# Reading an antibody interface on a bacterial DUF3791 protein

The starting design was an antibody Fv seated against a mostly helical face of a bacterial DUF3791 domain-containing protein. Nothing was tested at the bench: all structures and effects on binding are a model's predictions.

Target sequence: MSVLSFKTFCIENYAEHCDKNSCDVYELFASSGLLKHLQDDYGDLHGMGKEFLMDYFDKWLSGGAK

Starting design: VH: EVQLVQSGAEVKKPGESLKISCKGSGYTFTKYLIGWVRQMPGKGLEWMGIIFPRIDFPRYSPSFQGQVTISADKSISTAYLQWSSLKASDTAMYYCARRPLIFTKKSSNIYWGQGTLVTVSS VL: QSVLTQPPSVSGAPGQRVTISCTGSSSNIGGGFSVHWYQQLPGTAPKLLIYGNNNRPSGVPDRFSGSKSGTSASLAITGLQSEDEADYYCQSFDMSLDAYVFGGGTKLTVL

Predicted starting complex, target first:
């Protein structure tokens, strides 16, 4: 899976996860720095399961506890 | 209640440096974006950039990339806009604004600072 | 020049309906990015009027409404009042610039 495909996967699944459209999620990931995080830490992140990643993004965006 | 209080008006000469501030209160500073908006005299609004203070991640409009520095000190809930060398064309009103990461019914408002007037003249 | 195009001015009489257009491109409005509207009264900071194309924040009268179609958005003001005299700005995200963008602004005059 390429970095681009991984970003697309994350955006589309998180949009479904939070019941938002993909453009809103793209904007959210871009403006919050999460999109850059996906790029920079692709090696560590792309092997994670979908349910793990969705929970991870919820916590990352909220600043939630580890 | 949510407030954004900006530093006072500045009168500067070309070539001088400047750092203006925007202090947030009444909310968790690290959970929201802070945007900076320029309005030159008699002109419209221009988006300069935003920062997400939790991770110190500024994003800039291409027109302002390399022209200003946006930063935050989350320990004192304050965002900054900074120039290393002011130009006369930097004369403008500068607003900070708190924006939610994503709009919801419970988080559907934008709070603005009162503005900081910067005048740059010989 | 602004990425989003608005008419420089519009006018209407009290009680009338006016619309303010905001025209973008496929990299912003046309790509599916939401449109927000701001009101700026003379000498004041801007105020959010519409978010997410057509939603009103608490305290905004229902005579203000937004819509979006294709690459364009529209702000409608019905029952025009003298206090509506202000500058109005649209805003969206642009994917090619990786930045938020404002329209050039529209001055509304109440006759």
């Amino acid at each position: 899976m390429s970095v681009l495909s991984f970003k697309t996967f994350c955006i589309e699944n998180y949009a479904e996860h939070c019941d938002k459209n993909s453009c809103d999620v793209y904007e959210l990931f871009a403006s919050s720095g999460l999109l850059k995080h996906l790029q920079d830490d692709y090696g560590d992140l792309h092997g994670m399961g979908k349910e793990f990643l969705m929970d991870y993004f919820d916590k990352w965006l909220s600043g939630g506890a580890k | 209640e949510v407030q954004l209080v900006q530093s006072g008006a500045e009168v500067k000469k070309p070539g001088e440096s400047l750092k203006i501030s925007c202090k947030g209160s009444g909310y968790t500073f690290t959970k929201y974006l802070i945007g900076w908006v320029r309005q030159m005299p008699g002109k419209g609004l221009e988006w300069m950039g935003i920062i997400f203070p939790r991770i110190d991640f500024p994003r800039y409009s291409p027109s302002f990339q390399g022209q200003v520095t946006i930063s935050a000190d989350k320990s004192i809930s304050t965002a900054y806009l900074q120039w290393s060398s002011l130009k006369a064309s930097d004369t403008a009103m500068y607003y900070c604004a708190r924006r939610p990461l994503i709009f919801t019914k419970k988080s559907s408002n934008i709070y603005w600072g009162q503005g900081t007037l910067v005048t740059v003249s010989s | 020049q602004s990425v989003l195009t608005q008419p420089p001015s519009v006018s209407g009489a009290p009680g009338q309906r006016v619309t303010i257009s905001c025209t973008g491109s496929s990299s912003n409005i046309g790509g599916g990015f939401s449109v927000h509207w701001y009101q700026q009264l003379p000498g004041t900071a801007p105020k959010l009027l519409i978010y997410g194309n057509n939603n009103r924040p608490s305290g905004v009268p229902d005579r203000f409404s937004g819509s979006k179609s294709g690459t364009s958005a529209s702000l409608a003001i019905t029952g025009l009042q003298s206090e509506d005299e202000a500058d109005y700005y649209c805003q969206s995200f642009d994917m090619s610039l990786d930045a938020y963008v404002f329209g050039g602004g529209t001055k509304l005059t109440v006759l």

Residues are numbered sequentially along each chain, and the antibody's are labelled heavy or light.

The light chain covered target C23, D24, Y26 and E27. From CDR-H3, heavy R99 formed a salt bridge with target E27, while heavy L101 and I102 lay against target L28. CDR-H2 spanned target A30 to K36 and reached target W60, whose backbone accepted a hydrogen bond from heavy R54.

## 1. Light S34→P

Light S34, in CDR-L1, made a hydrogen bond to target D24. With proline there, computed binding stayed about level, and the change was not kept.

The proline only grazed target D24 and E27. The hydrogen bond may have been worth little, or a stiffer loop may have offset its loss.

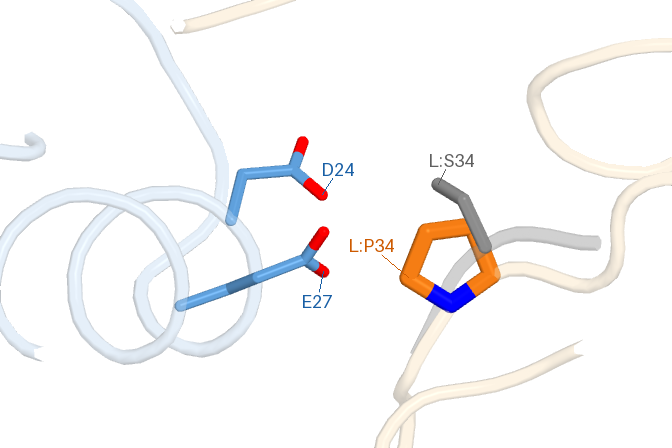
Light S34→P beside target D24 and E27, with the old side chain in gray, the new in orange and the target's residues in blue. Only one of the repeated predictions is pictured each time, with dashes for its possible hydrogen bonds; the text counts only contacts that most of the models share.

## 2. Light G32→M

In the same loop, light G32 just brushed target C23. The methionine mutant ranked worse than the starting design and was dropped.

Methionine did settle against target C23, and heavy R54 gained packing against target W60, but heavy I50 lost target S31. Perhaps accommodating a side chain here strained the loop or disturbed the fit elsewhere.

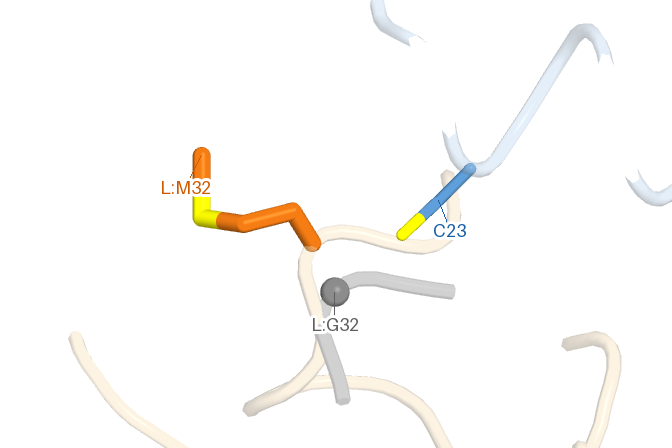
Light G32→M beside target C23.

## 3. Heavy K31→Q + L33→T + F57→Q

In CDR-H1, heavy K31 skimmed target S62 and heavy L33 rested on target S31. Heavy F57, in CDR-H2, covered target S32, G33 and K36. Changing them brought a predicted loss, so the starting design stayed.

The antibody docked differently, with heavy Q31 making no lasting contact and heavy T33 and Q57 just reaching target M48 and G47, respectively. Losing hydrophobic cover over target S31 to G33 is a plausible cause, though no single change can be blamed.

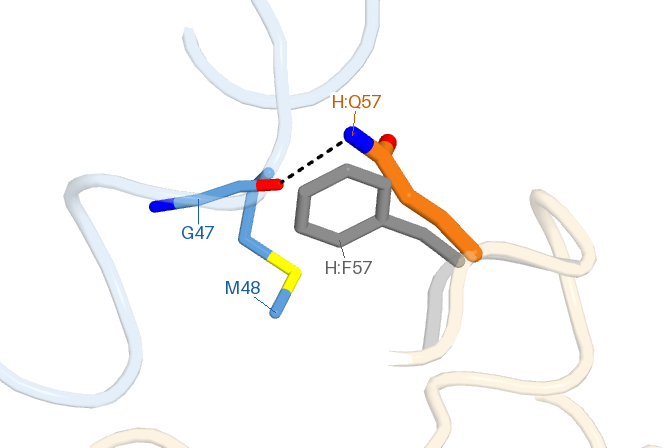
Heavy F57→Q near target G47 and M48, with the old binder superposed on the new pose.

## 4. Light G32→F + F93→W

Light G32 lay at the edge of target C23, while light F93, in CDR-L3, pressed against target Y26 and E27. The modelled interaction got weaker, and neither change was kept.

Light F32 made only glancing contact with target N21, C23 and D24. Light W93 held target E27 and reached A30, but gave up Y26. Either that lost aromatic contact or the loss of glycine could account for the result.

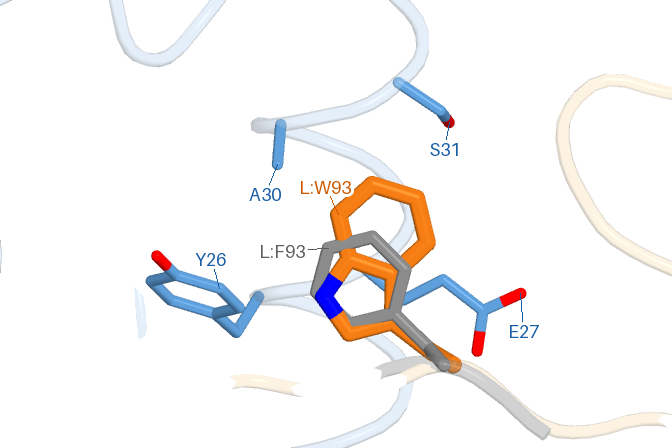
Light F93→W among target Y26, E27, A30 and S31.

## 5. Heavy R99→D + light G32→P

Heavy R99 supplied the salt bridge to target E27, and light G32 sat lightly against target C23. Computed binding went down sharply, and the mutant was discarded.

The antibody could not be placed reliably, so there were no new contacts to read. Aspartate facing a glutamate would be expected to repel it, although proline may also have distorted CDR-L1.

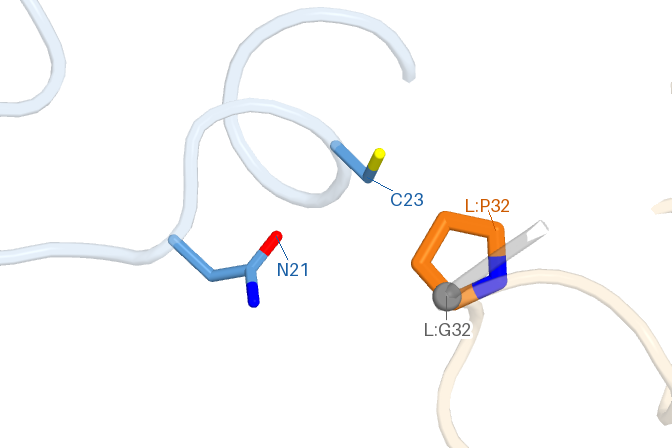
Light G32→P with target N21 and C23.

## 6. Light M95→L + Y100→S

Both positions lie in CDR-L3. Light M95 leaned on target Y26, and light Y100 lay along target E27 and hydrogen-bonded to it. This mutant ranked better and became the best design so far.

Leucine preserved the contact with target Y26, serine scarcely reached target E27, and heavy R59 gained packing against target A30. The tyrosine's hydrogen bond was apparently dispensable. Smaller side chains may have let the neighbours settle, but the contacts do not clearly explain the gain.

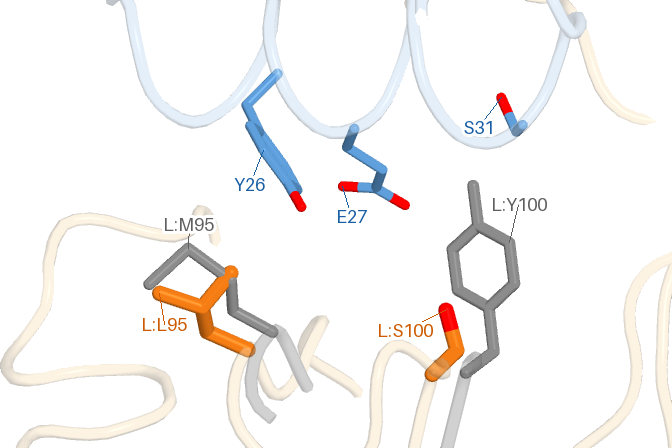
Light M95→L + Y100→S near target Y26, E27 and S31.

## 7. Heavy I55→Q + F57→Y + I102→L

In the best design so far, heavy I55 touched target W60, heavy F57 covered target G33 and K36, and heavy I102 met target K20 and L28. The result was a predicted gain, and all three changes were carried forward.

Heavy Q55 stayed against target W60 and added a hydrogen bond to its backbone. Heavy Y57 lay across target S31, S32 and G33, while heavy L102 added target C18. Elsewhere, heavy R54 picked up target S62 and heavy L33 loosened from target S31. The new bond and broader packing probably helped, though their shares cannot be separated.

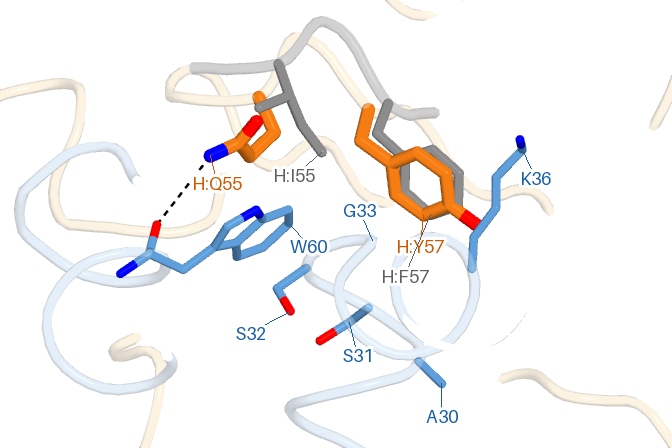
Heavy I55→Q + F57→Y against target A30 to G33, K36 and W60.

## 8. Heavy L33→Y + R54→G + L102→T

Heavy L33 now only grazed target S31. Heavy R54 bonded to the backbone of target W60 and lay against S62, and heavy L102 nestled among target C18, K20 and L28. The mutant ranked worse and was set aside.

It adopted another pose, with heavy Y33 bonded to the backbone of target D44 and touching M48. Heavy T102 met target H37, D41 and L45 and bonded to Y56, while heavy G54 held nothing steadily. Losing the arginine's backbone grip may have released the original pose, but the other changes could have contributed.

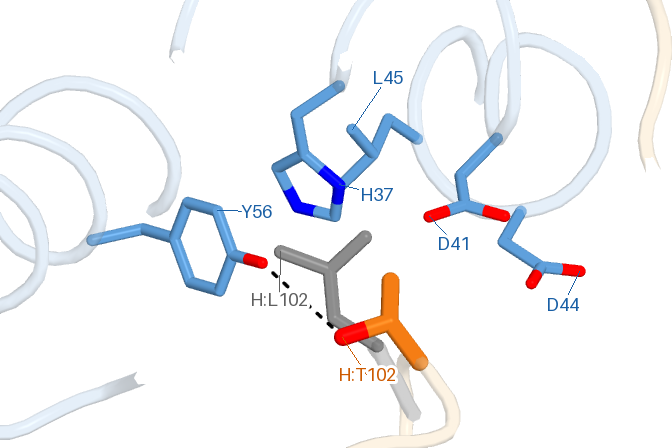
Heavy L102→T among target H37, D41, D44, L45 and Y56, with the old binder superposed on the new pose.

## 9. Light F93→T

The ring of light F93 lay against target Y26 and E27. With threonine, computed binding went down, so phenylalanine stayed.

Threonine hydrogen-bonded to target E27 but left Y26. Heavy L33 and I50 regained target S31, heavy L102 traded target C18 for A65, and heavy F103 lost its backbone hydrogen bond to target K20. Tryptophan had also abandoned target Y26, which suggests that phenylalanine's fit against that ring matters more than an extra polar bond.

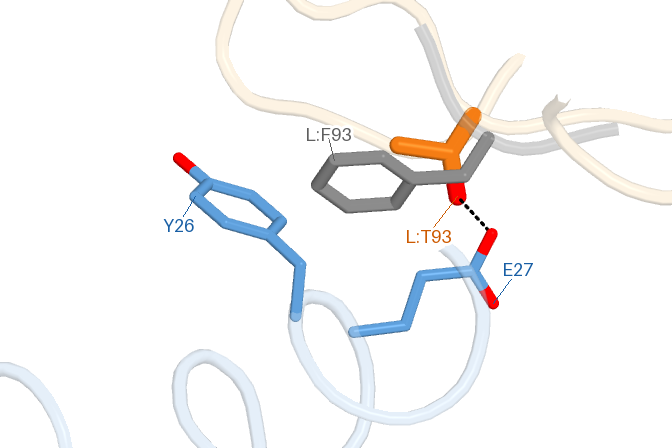
Light F93→T beside target Y26 and E27.

## 10. Heavy F52→N + R99→H + F103→I

Heavy F52, in CDR-H2, bridged target S32 and L61. Heavy R99 paired with target E27, and heavy F103 made its backbone bond to target K20. The predicted loss was large, and none of the changes survived.

The pose shifted. Heavy N52 touched target S32 and bonded to its backbone, but heavy H99 and I103 had no stable partners. Heavy R54 lost target S62, heavy Q55 its bond to target W60, and heavy Y57 target S31. Histidine, shorter and mostly neutral, was probably a poor substitute in the salt bridge, though the missing rings may have mattered as much.

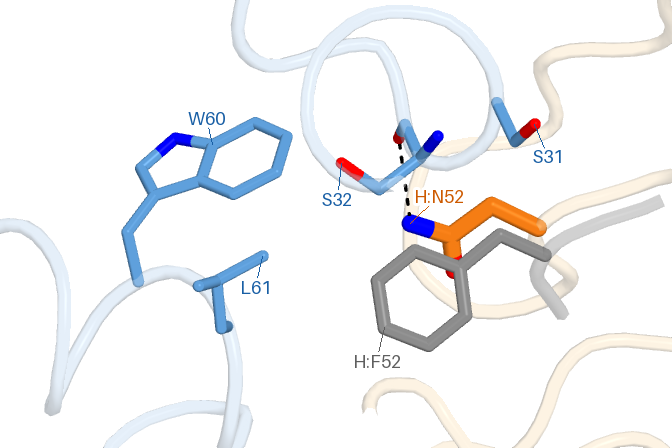
Heavy F52→N near target S31, S32, W60 and L61.

## 11. Heavy L33→F

Heavy L33 had only a marginal contact with target S31. Phenylalanine made the modelled interaction stronger, and this mutant became the best design so far.

The ring reached target L28, S31 and S32, apparently filling space that leucine had left open. The similar tyrosine in mutant 8 had come with other changes and a different pose, so it had been no clean test of an aromatic here.

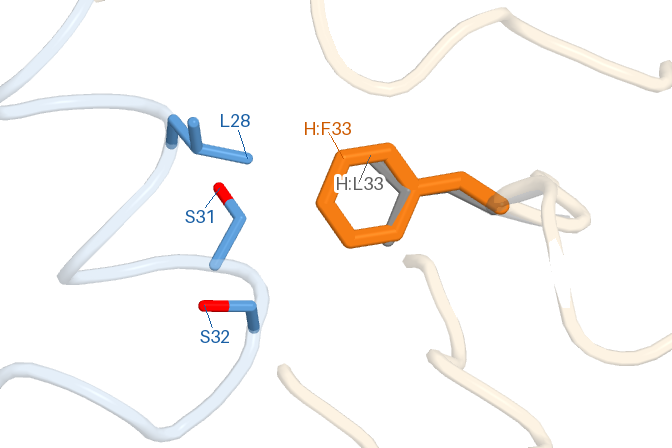
Heavy L33→F against target L28, S31 and S32.

## 12. Heavy R54→G

Heavy R54 now hydrogen-bonded to the backbones of target K59 and W60 and rested on S62. The glycine mutant ranked far worse, and arginine was retained.

Glycine made no persistent contact, and the antibody docked differently. Arginine can donate hydrogen bonds to carbonyls exposed near the end of a helix, and this isolated change suggests that it anchored the pose that way.

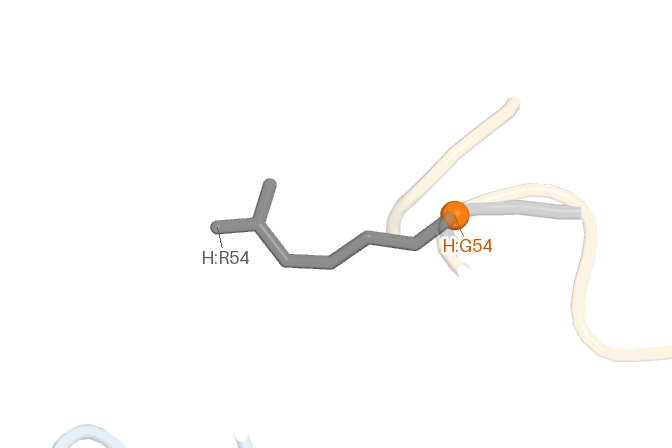
Heavy R54→G, with the old binder superposed on the new pose and no target residue near enough to draw.

## 13. Heavy F52→I + R54→K + Y57→W

Within CDR-H2, heavy F52 touched target S32 and L61, heavy R54 held target K59, W60 and S62, and heavy Y57 covered target S31 to G33 and K36. Computed binding fell steeply, and the changes were dropped.

In the resulting pose, heavy I52 had moved to target M48 and the target's own F52, while heavy K54 and W57 found no steady contact. Preserving charge and broad chemical class was not enough, probably because this loop depends on particular shapes.

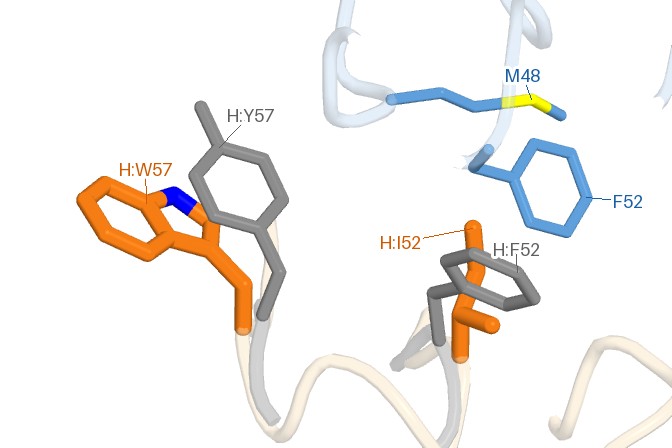
Heavy F52→I + Y57→W with target M48 and F52, the old binder superposed on the new pose.

## 14. Heavy F52→V

Here heavy F52, spanning target S32 and L61, was changed alone. The modelled interaction became much weaker, so phenylalanine remained.

Like isoleucine, valine ended up against target M48 and F52 in a different pose. Every replacement tried here lost target L61, suggesting that the ring's reach was needed to span the two helices.

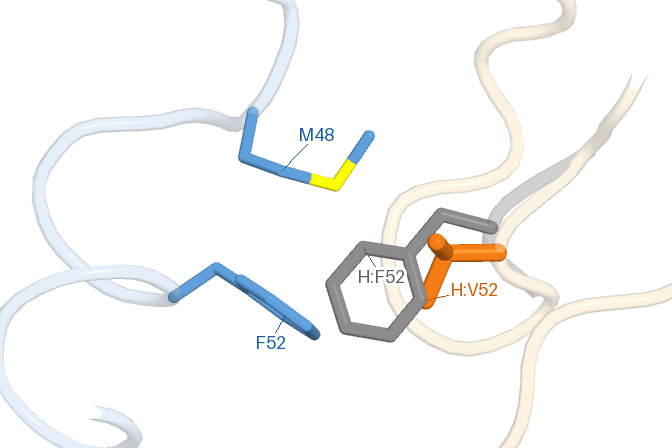
Heavy F52→V with target M48 and F52, the old binder superposed on the new pose.

## 15. Heavy L101→I + light F33→L + light S34→N

Heavy L101 sat against target L28 and L61, light F33 covered target C23 and Y26, and light S34 bonded to target D24. These changes produced a large predicted loss and were not kept.

Heavy I101 retained target L28 but exchanged L61 for G64 and A65. Light L33 retained only target C23, light N34 still bonded to target D24, and heavy Y57 lost target K36. Reduced cover of target L61 and Y26 is the likely cost, though neither was isolated.

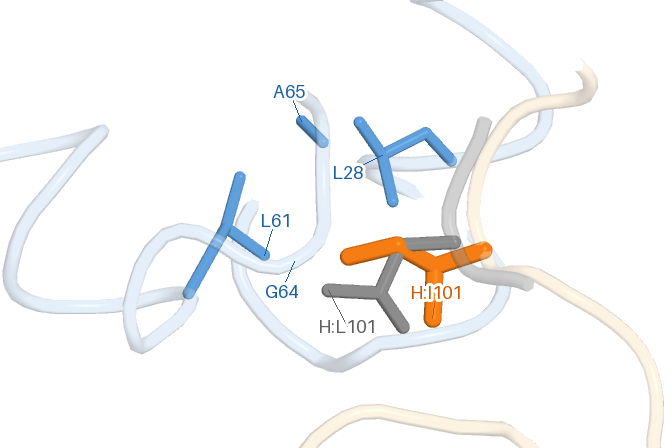
Heavy L101→I among target L28, L61, G64 and A65.

## The final design and what the target wants

The best design overall was mutant 11, which ranked far better than the start and had a confidently predicted interface. It carried heavy L33→F + I55→Q + F57→Y + I102→L and light M95→L + Y100→S.

Final design: VH: EVQLVQSGAEVKKPGESLKISCKGSGYTFTKYFIGWVRQMPGKGLEWMGIIFPRQDYPRYSPSFQGQVTISADKSISTAYLQWSSLKASDTAMYYCARRPLLFTKKSSNIYWGQGTLVTVSS VL: QSVLTQPPSVSGAPGQRVTISCTGSSSNIGGGFSVHWYQQLPGTAPKLLIYGNNNRPSGVPDRFSGSKSGTSASLAITGLQSEDEADYYCQSFDLSLDASVFGGGTKLTVL

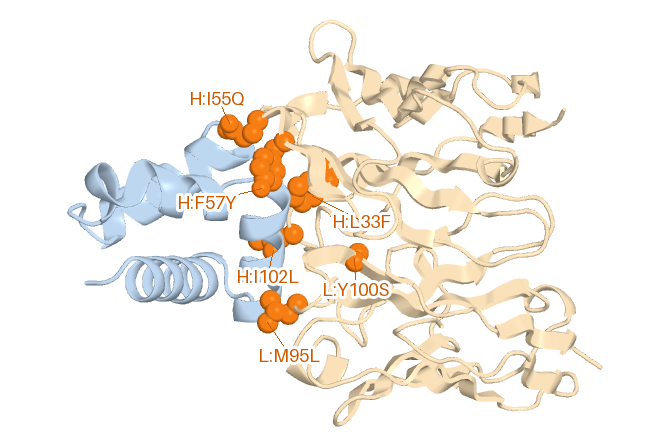
The final complex, with the target pale blue, the binder pale orange and side chains that differ from the start as orange spheres.

The predictions favor close hydrophobic cover of target Y26, L28, S31, S32 and L61. Single changes give the clearest support for phenylalanine at heavy 33, heavy 52 and light 93. Combined changes lend less direct support to heavy Y57, L101 and L102 and to light F33 and L95.

Around that patch, they favor arginine at heavy 54 to engage the backbone of target K59 and W60. Glutamine beside it at heavy 55 probably helps, as does arginine at heavy 99 opposite target E27. The hydrogen bonds from light S34 and Y100 appear expendable.

They argue against shrinking heavy F52, stripping the side chain from heavy R54 or replacing light G32, and more tentatively against removing the positive charge facing target E27. Changes that traded packing against target Y26 or L61 for new contacts elsewhere consistently came with weaker predicted binding.